Designing a nanobody against the ribosome maturation factor RimP

How does a binder cover a nonpolar patch bordered by charges of both signs? That is the problem posed by this site on RimP from Intrasporangiaceae, where a helix carries leucine, isoleucine and alanine among aspartates and an arginine, and a neighbouring strand offers backbone hydrogen bonds. All structures and outcomes here are computed predictions, and none has been checked by experiment.

The target sequence is: MGSDQDILEQVSDALGDDFTVAAVAVTPAGKRRVARITVERPVADPVGDTPVEPLTLDEIADATRLVSDALDASDVMGSQPYTLEVSTPGTDRPLTEPMHFRRTVGRLVEVTLRGSAADGLAPQGAKGDGTQVTGRVLATTADGVDLHVKGTKRSAPHTQHIPFAEISKGVAQVEFTRPDTTPAPGETED

The starting nanobody is: DVQLVESGGGLVQPGGSLRLSCAASGFTSGIDVWGWFRQAPGKEREFIGAILVDRGIPFYAVSVKGRFTISRDNSKNTLYLQMNSLRPEDTAVYYCAAIAKPSRYSDEKKMYWGQGTLVTVSS

Backbone model:
Amino acid sequence: MGSDQDILEQVSDALGDDFTVAAVAVTPAGKRRVARITVERPVADPVGDTPVEPLTLDEIADATRLVSDALDASDVMGSQPYTLEVSTPGTDRPLTEPMHFRRTVGRLVEVTLRGSAADGLAPQGAKGDGTQVTGRVLATTADGVDLHVKGTKRSAPHTQHIPFAEISKGVAQVEFTRPDTTPAPGETED
Amino acid sequence: DVQLVESGGGLVQPGGSLRLSCAASGFTSGIDVWGWFRQAPGKEREFIGAILVDRGIPFYAVSVKGRFTISRDNSKNTLYLQMNSLRPEDTAVYYCAAIAKPSRYSDEKKMYWGQGTLVTVSS
């Protein structure tokens, strides 16, 4: 029985440049094991201003086939039975690394600040440790994230740069219909 | 004519269960990937889960793991979504979706959608 790291290496090799492994977990479920492989679209650079689209159904299926074939061809799972589950990260994943924020370009995010951010870097209406700022991610840079903060009755809309060093965590928000086009029911996709 | 028809939606209380069905017809070369999406009013469409038909391998969005199960009845050409431990945030129109297997006339992977079935979770 291989470690989660050994599984990660085998699956990552099989996925190549087509998909990125976001997580591997093997957990017991009675006499069987469940191998959970989380995959996402590869992104080379944590700096950028273009949205990262979620994997399509076809892409997740392709990743699942690659993972299945890799695990079947390898001894990494050993001889005990297991169930394979492939998944994609949910919107509730904490954003704690620059690459996490990069993947949220174009989406609404709530950022929780460290205490030091209050000293003149706090956005309108935000203060101190645990303070939260909600805005749409415009871009990530080498040192932080640029948010468009929607106006309120007490503050005008504005662009806020928040250094990563001043972020405790971020969380993508569930939104009403994103600005880009979503396929309508009954619509065929390419 | 390719068609996917969802049924089984309705009103259910929090903590309850519901099983959705998706009947398929017209897939002459068969279905490659078959699954479920949902869309709450005013929100973007969200992937729920699907099955690789030839291998029987399911894959799910992390948000529904452990509560929702996909299964298939080959004799009825029907896909099911068993939803347990339902929460108000599960309220949405649920859509069946499928990617057809390539035919000898086309190797393009086309994705087909049903018309949706409404699930409302409230007390």

Residues are numbered sequentially along each chain, not by an antibody scheme. At the start, binder V33, F37, F47, F59, I99 and M111 surround target L57, while binder D32, R55 and K109 form salt bridges along the helix. Each trial mutates the working design, meaning the best design so far.

Trial 1. Is the V33Y+I57H variant predicted to bind RimP more strongly?

Result: No, it is predicted to bind far more weakly. Binder V33 in CDR1 rests against target L57 and A61, and binder I57 in CDR2 against target T64. The variant has no reliable pose from which to read new contacts. Rings with polar groups may fit poorly here, though either mutation could be responsible. The working design is unchanged.

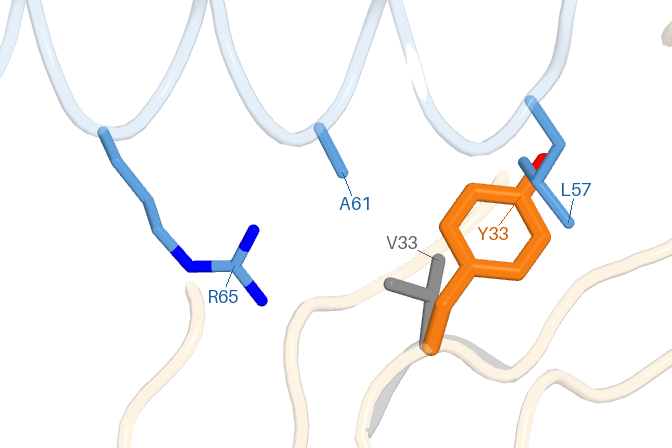
V33Y is overlaid on the earlier pose near target L57, A61 and R65, with the old side chain gray, the new one orange and target residues blue. Throughout, dashed lines are the polar contacts of just the one model drawn; some don't hold up in repeat predictions, and the text doesn't count them.

Trial 2. Is L52Y+M111Y a gain, a loss or neutral for predicted binding?

Result: A large loss, so the pair is dropped. Binder L52 in CDR2 lies across target A61, T64 and R65, while M111 in CDR3 meets target L57. With tyrosines at both positions, the nanobody cannot be placed with confidence, perhaps because rigid rings crowd the helix.

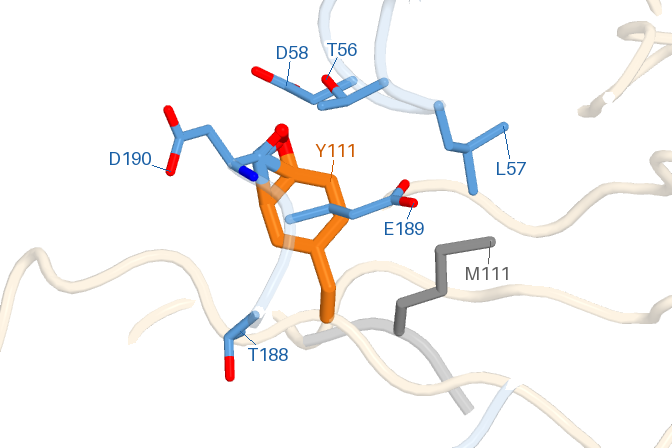
M111Y is shown with target T56, L57, D58 and T188 to D190.

Trial 3. What does D32F+V33F do to predicted affinity?

Result: It lowers it sharply, and neither mutation is kept. Binder D32 in CDR1 sits near the like charge of target D58 but forms a salt bridge with target R65. Phenylalanine cannot make that bridge, and a second ring replaces the compact valine next door. No dependable pose emerges, so lost charge and added bulk both remain possible causes.

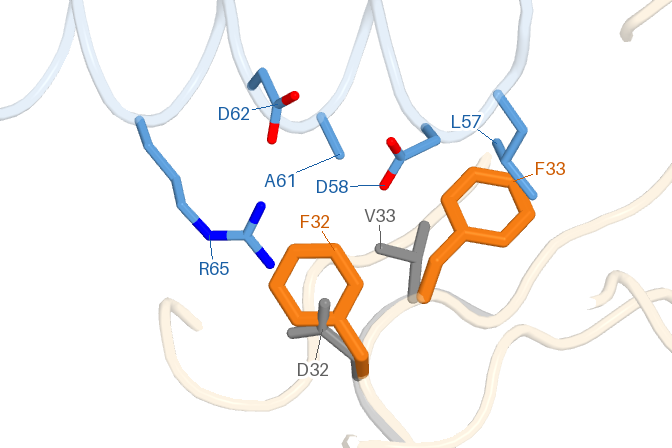
D32F+V33F is overlaid on the earlier pose beside target L57, D58, A61, D62 and R65.

Trial 4. Should we expect D32W+K109D to bind more strongly?

Result: No, its computed binding is much weaker, and it is set aside. Binder K109 in CDR3 pairs with target D58 and D62, so aspartate would put a negative charge beside two others. Tryptophan also gives up the bridge from binder D32 to target R65. The variant's pose is uncertain, but disrupted charge pairing is a plausible explanation.

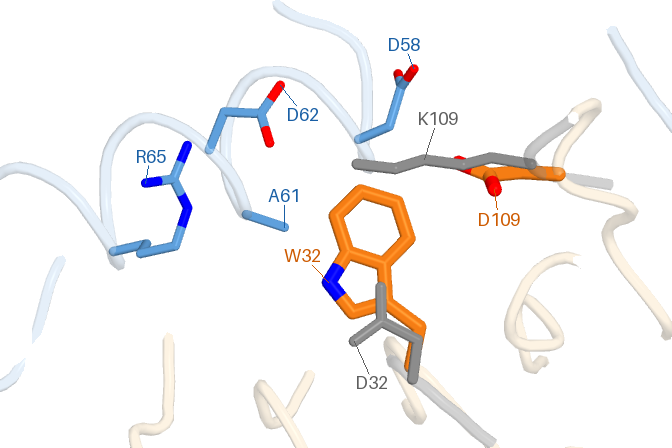
D32W+K109D is shown with target D58, A61, D62 and R65.

Trial 5. How would you label P58R+S103G for modelled binding: gain, loss or neutral?

Result: A loss, so the starting nanobody remains the working design. Binder position 58 in CDR2 only grazes target L84, E85 and V86 as either proline or arginine, and position 103 in CDR3 makes no lasting contact before or after. Elsewhere, binder R55 gains a hydrogen bond to target S68, while binder L52 loses contact with target A61. These contacts do not clearly explain the outcome.

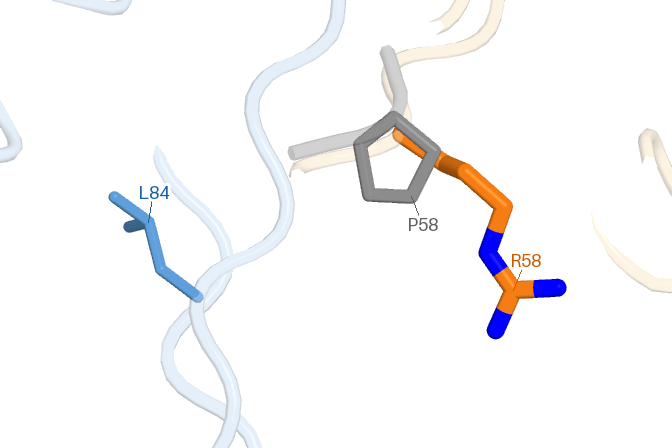
P58R is shown beside target L84.

Trial 6. What happens to predicted affinity with P102V+M111Q?

Result: It rises, and this variant becomes the working design. In CDR3, binder Q111 keeps methionine's contact with target L57 and adds a hydrogen bond between its backbone and that of target E189. Binder R55 also gains a hydrogen bond to target S68. Binder position 102 has no consistent contact either way, though removing proline may let the loop settle differently. Neither mutation can be credited alone.

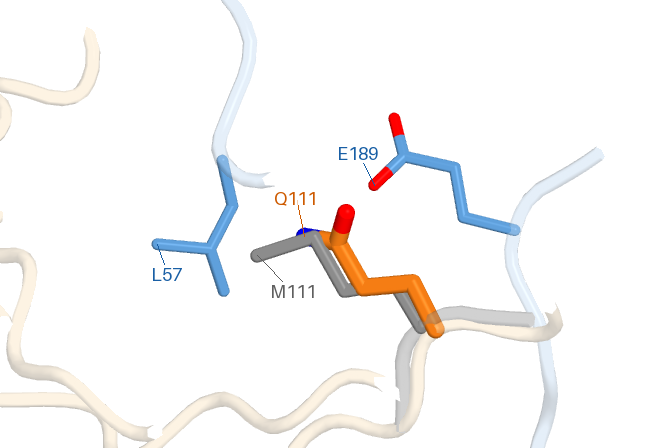
M111Q is shown with target L57 and E189.

Trial 7. Is D54Y+K110L predicted to strengthen binding?

Result: No, it is predicted to weaken it greatly, and the pair is discarded. Binder D54 in CDR2 forms a salt bridge with target R65 in the working design, whereas K110 in CDR3 only brushes target T188. The variant yields no trustworthy pose. Losing the acidic partner of R65 is the more obvious suspect, although the mutations are not tested separately.

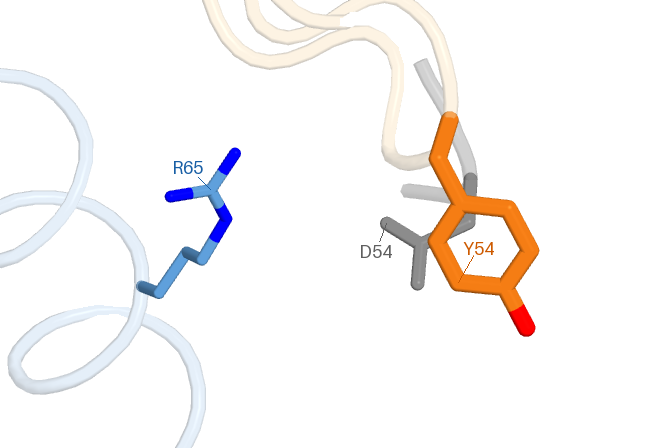
D54Y is shown beside target R65.

Trial 8. Does I57V+P58I count as a gain, a loss or neutral for computed binding?

Result: A large loss, and the working design stands. There, binder I57 touches target T64 and L84, and the backbone of binder P58 hydrogen bonds to that of target V86. Valine shortens the first side chain, and isoleucine removes proline's constraint on the backbone. This may loosen CDR2 against the target strand, but the variant's placement is too uncertain to show it.

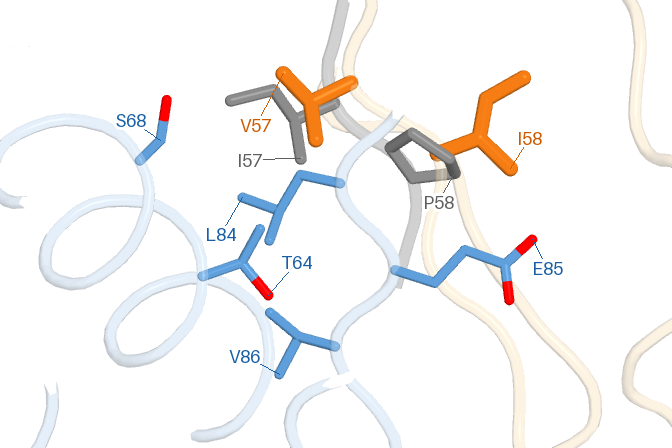
I57V+P58I is shown with target T64, S68, L84, E85 and V86.

Trial 9. What does V33L+Y112S do to modelled affinity?

Result: It lowers it greatly, so neither mutation is carried forward. Binder V33 contacts target L57 and A61, while Y112 in CDR3 scarcely reaches target T188. The variant has no convincing pose. Every replacement of V33 so far has been larger, which suggests limited room, but each has come with a second mutation. Here, losing tyrosine might also disturb the nanobody itself.

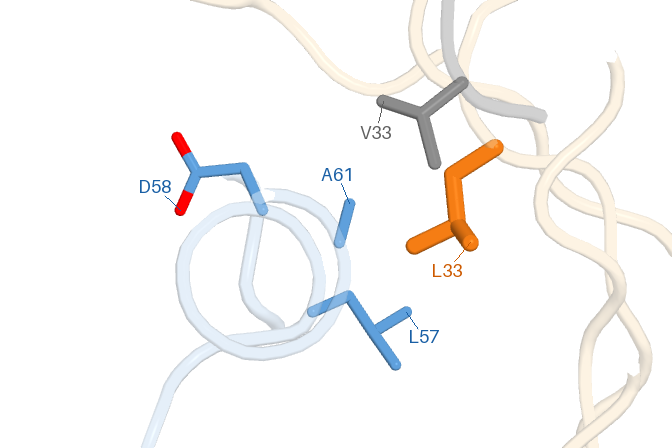
V33L is shown with target L57, D58 and A61.

Trial 10. Is the F59R+I99L variant expected to bind more tightly?

Result: No, its predicted binding is far weaker, and it is dropped. Binder F59 in CDR2 now lies against target V39, I60, V86, S87 and T88, and I99 in CDR3 against target L57 and D58. Arginine would bring a charge onto an uncharged patch, while leucine changes the branching beside the helix. Either could be costly, and there is no reliable pose to distinguish them.

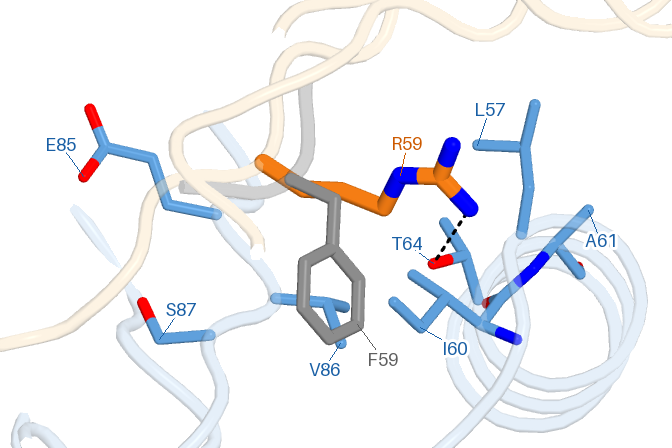
F59R is shown with target L57, I60, A61, T64 and E85 to S87.

Trial 11. Gain, loss or neutral: where does R55K+F59V fall in predicted binding?

Result: A gain, and both mutations join P102V+M111Q in the working design. In CDR2, binder K55 keeps the salt bridge to target D69 and touches S68, without arginine's hydrogen bond to that serine or its closeness to the positive target R65. Binder V59 sits on target I60, T64 and V86, giving up the ring's contacts with V39, S87 and T88. Less repulsion and a more compact nonpolar fit may both contribute.

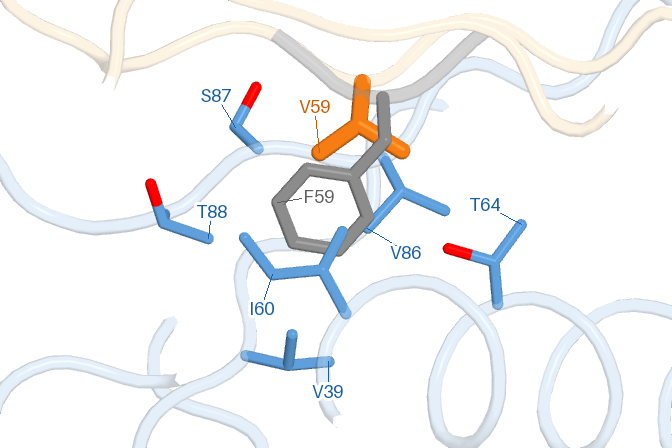
F59V is shown with target V39, I60, T64, V86, S87 and T88.

Trial 12. How does D32M+V59E affect computed affinity?

Result: It lowers it steeply, and the pair is not kept. Methionine cannot replace the salt bridge from binder D32 to target R65. Glutamate puts a charge where binder V59 meets target I60, T64 and V86, and burying an unpaired charge is usually expensive. Both explanations are inferences, since the variant cannot be positioned reliably.

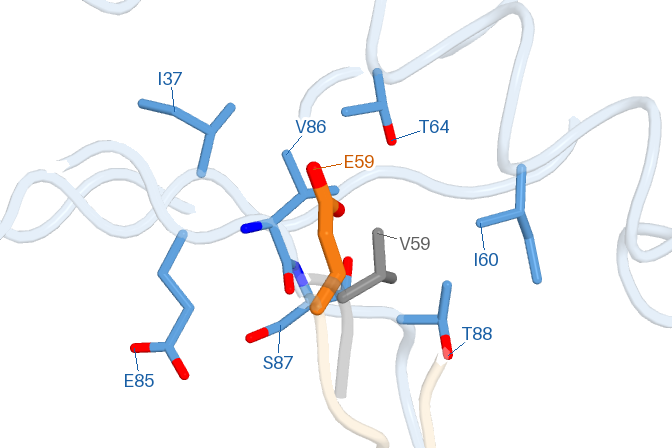
V59E is overlaid on the earlier pose among target I37, I60, T64 and E85 to T88.

Trial 13. Is V59F+Q111M, which restores two starting residues, predicted to bind more strongly?

Result: No, it is predicted to bind far more weakly, so V59 and Q111 stay. Binder F59 keeps valine's partners and adds target L57 and A61, while M111 touches target L57 as glutamine does. Binder K43 and F47 gain contacts with target F176 and L57 respectively, but binder K109 loses its salt bridge to target D62. The extra packing may come at the expense of charge pairing. At least one of V59 and Q111 appears to matter.

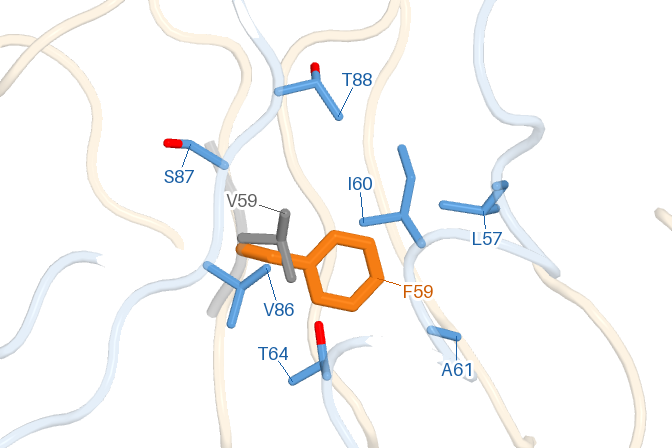
V59F is shown with target L57, I60, A61, T64 and V86 to T88.

Trial 14. Would you call A97M+Y112K a gain, a loss or neutral for predicted binding?

Result: A large loss, leaving the working design as it is. In CDR3, binder M97 presses against target L57, which alanine hardly reaches, and K112 loses tyrosine's faint contact with target E189. Binder F47 gains contacts with target L57 and T88, but binder V33, F37 and K55 lose theirs with target A61, L57 and S68 respectively. The added bulk may displace neighbours that already fit.

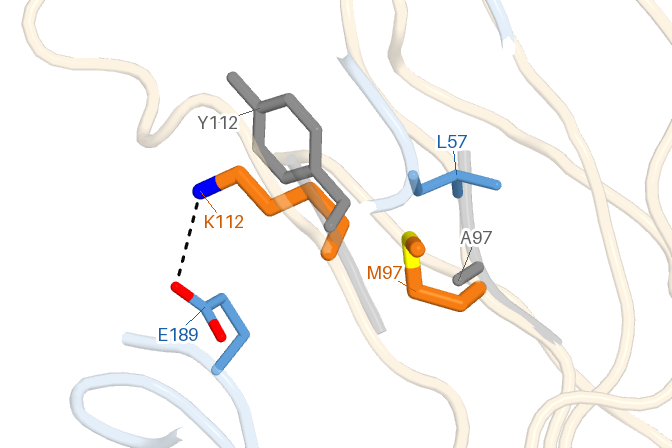
A97M+Y112K is shown with target L57 and E189.

Trial 15. What does K55E+I57V do to expected affinity?

Result: It lowers it greatly, and the variant is discarded. Binder E55 pairs with target R65, abandoning lysine's contacts with target S68 and D69. The pose shifts, and binder D54 loses its own bridge to R65. Binder V57 still touches target T64 and L84, so the charge reversal seems the likelier cause, although I57V also appears in the large loss of trial 8.

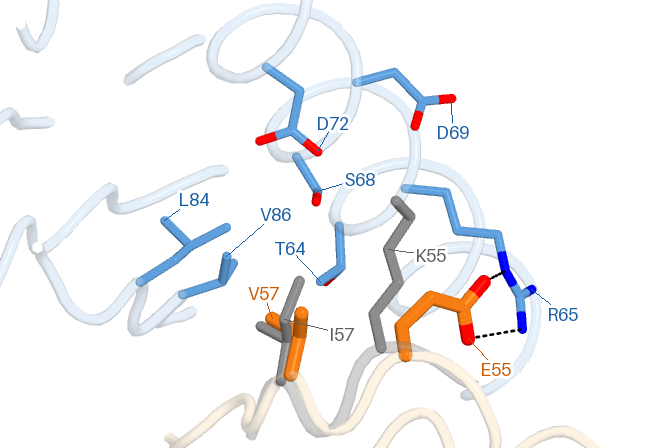
K55E+I57V is shown with target T64, R65, S68, D69, D72, L84 and V86.

Trial 16. Is D32T+K109E predicted to tighten binding?

Result: No, it is predicted to weaken it, and neither mutation is kept. Binder T32 only skims target R65, where aspartate makes a salt bridge. Binder E109 trades lysine's bridges to target D58 and D62 for a like charge near D58. Elsewhere, binder F47 gains contact with target L57, and binder K43 loses target V174. As in trial 4, broken charge pairs are a likely cause.

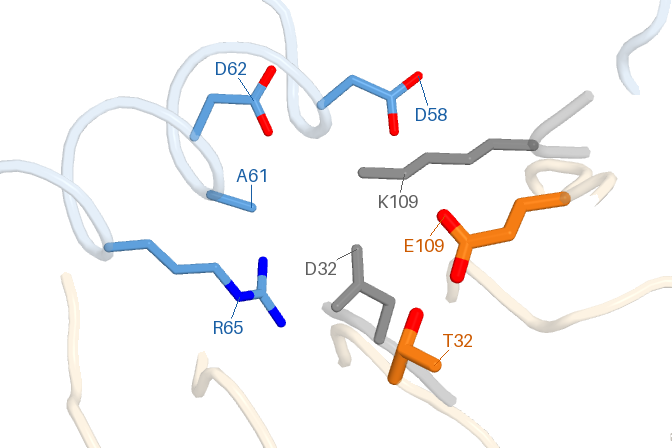
D32T+K109E is shown with target D58, A61, D62 and R65.

The best design overall is the one from trial 11, carrying R55K+F59V+P102V+M111Q. It is predicted to bind far better than the starting nanobody, and its interface is modelled with confidence.

Its sequence is: DVQLVESGGGLVQPGGSLRLSCAASGFTSGIDVWGWFRQAPGKEREFIGAILVDKGIPVYAVSVKGRFTISRDNSKNTLYLQMNSLRPEDTAVYYCAAIAKVSRYSDEKKQYWGQGTLVTVSS

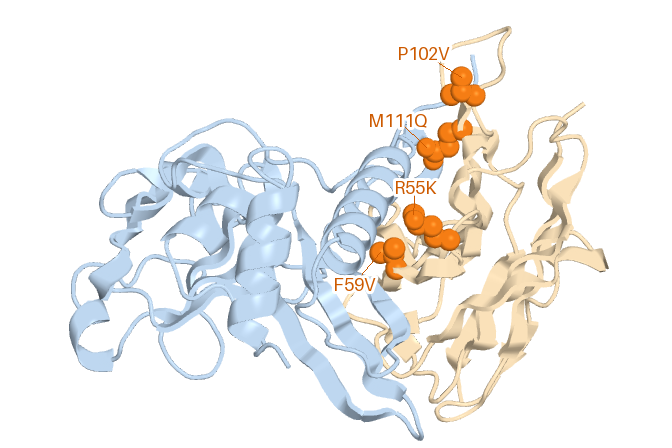
The whole final complex is shown with the target pale blue, the binder pale orange and the side chains that differ from the start as orange spheres.

What, then, does this target want from a binder? The predictions favor a closely fitted, mostly nonpolar centre. Binder V33, F37, I99 and Q111 surround target L57, binder F47 and V59 cover target I60, and binder L52 and I57 meet target T64. Beside them, the backbones of binder P58, Y60 and V62 hydrogen bond to the target strand at V86 and T88. Valine at binder position 59 with glutamine at 111 is favored over phenylalanine with methionine.

Around that centre, the predictions favor matched charges: acidic side chains at binder positions 32 and 54 for target R65, lysine at 55 for target D69, and lysine at 109 for target D58 and D62. They argue against removing or reversing those charges, putting a charge at binder position 59, or adding bulk at 33, 52, 97 or 111. Because the mutations come in pairs, each single-position preference remains an inference.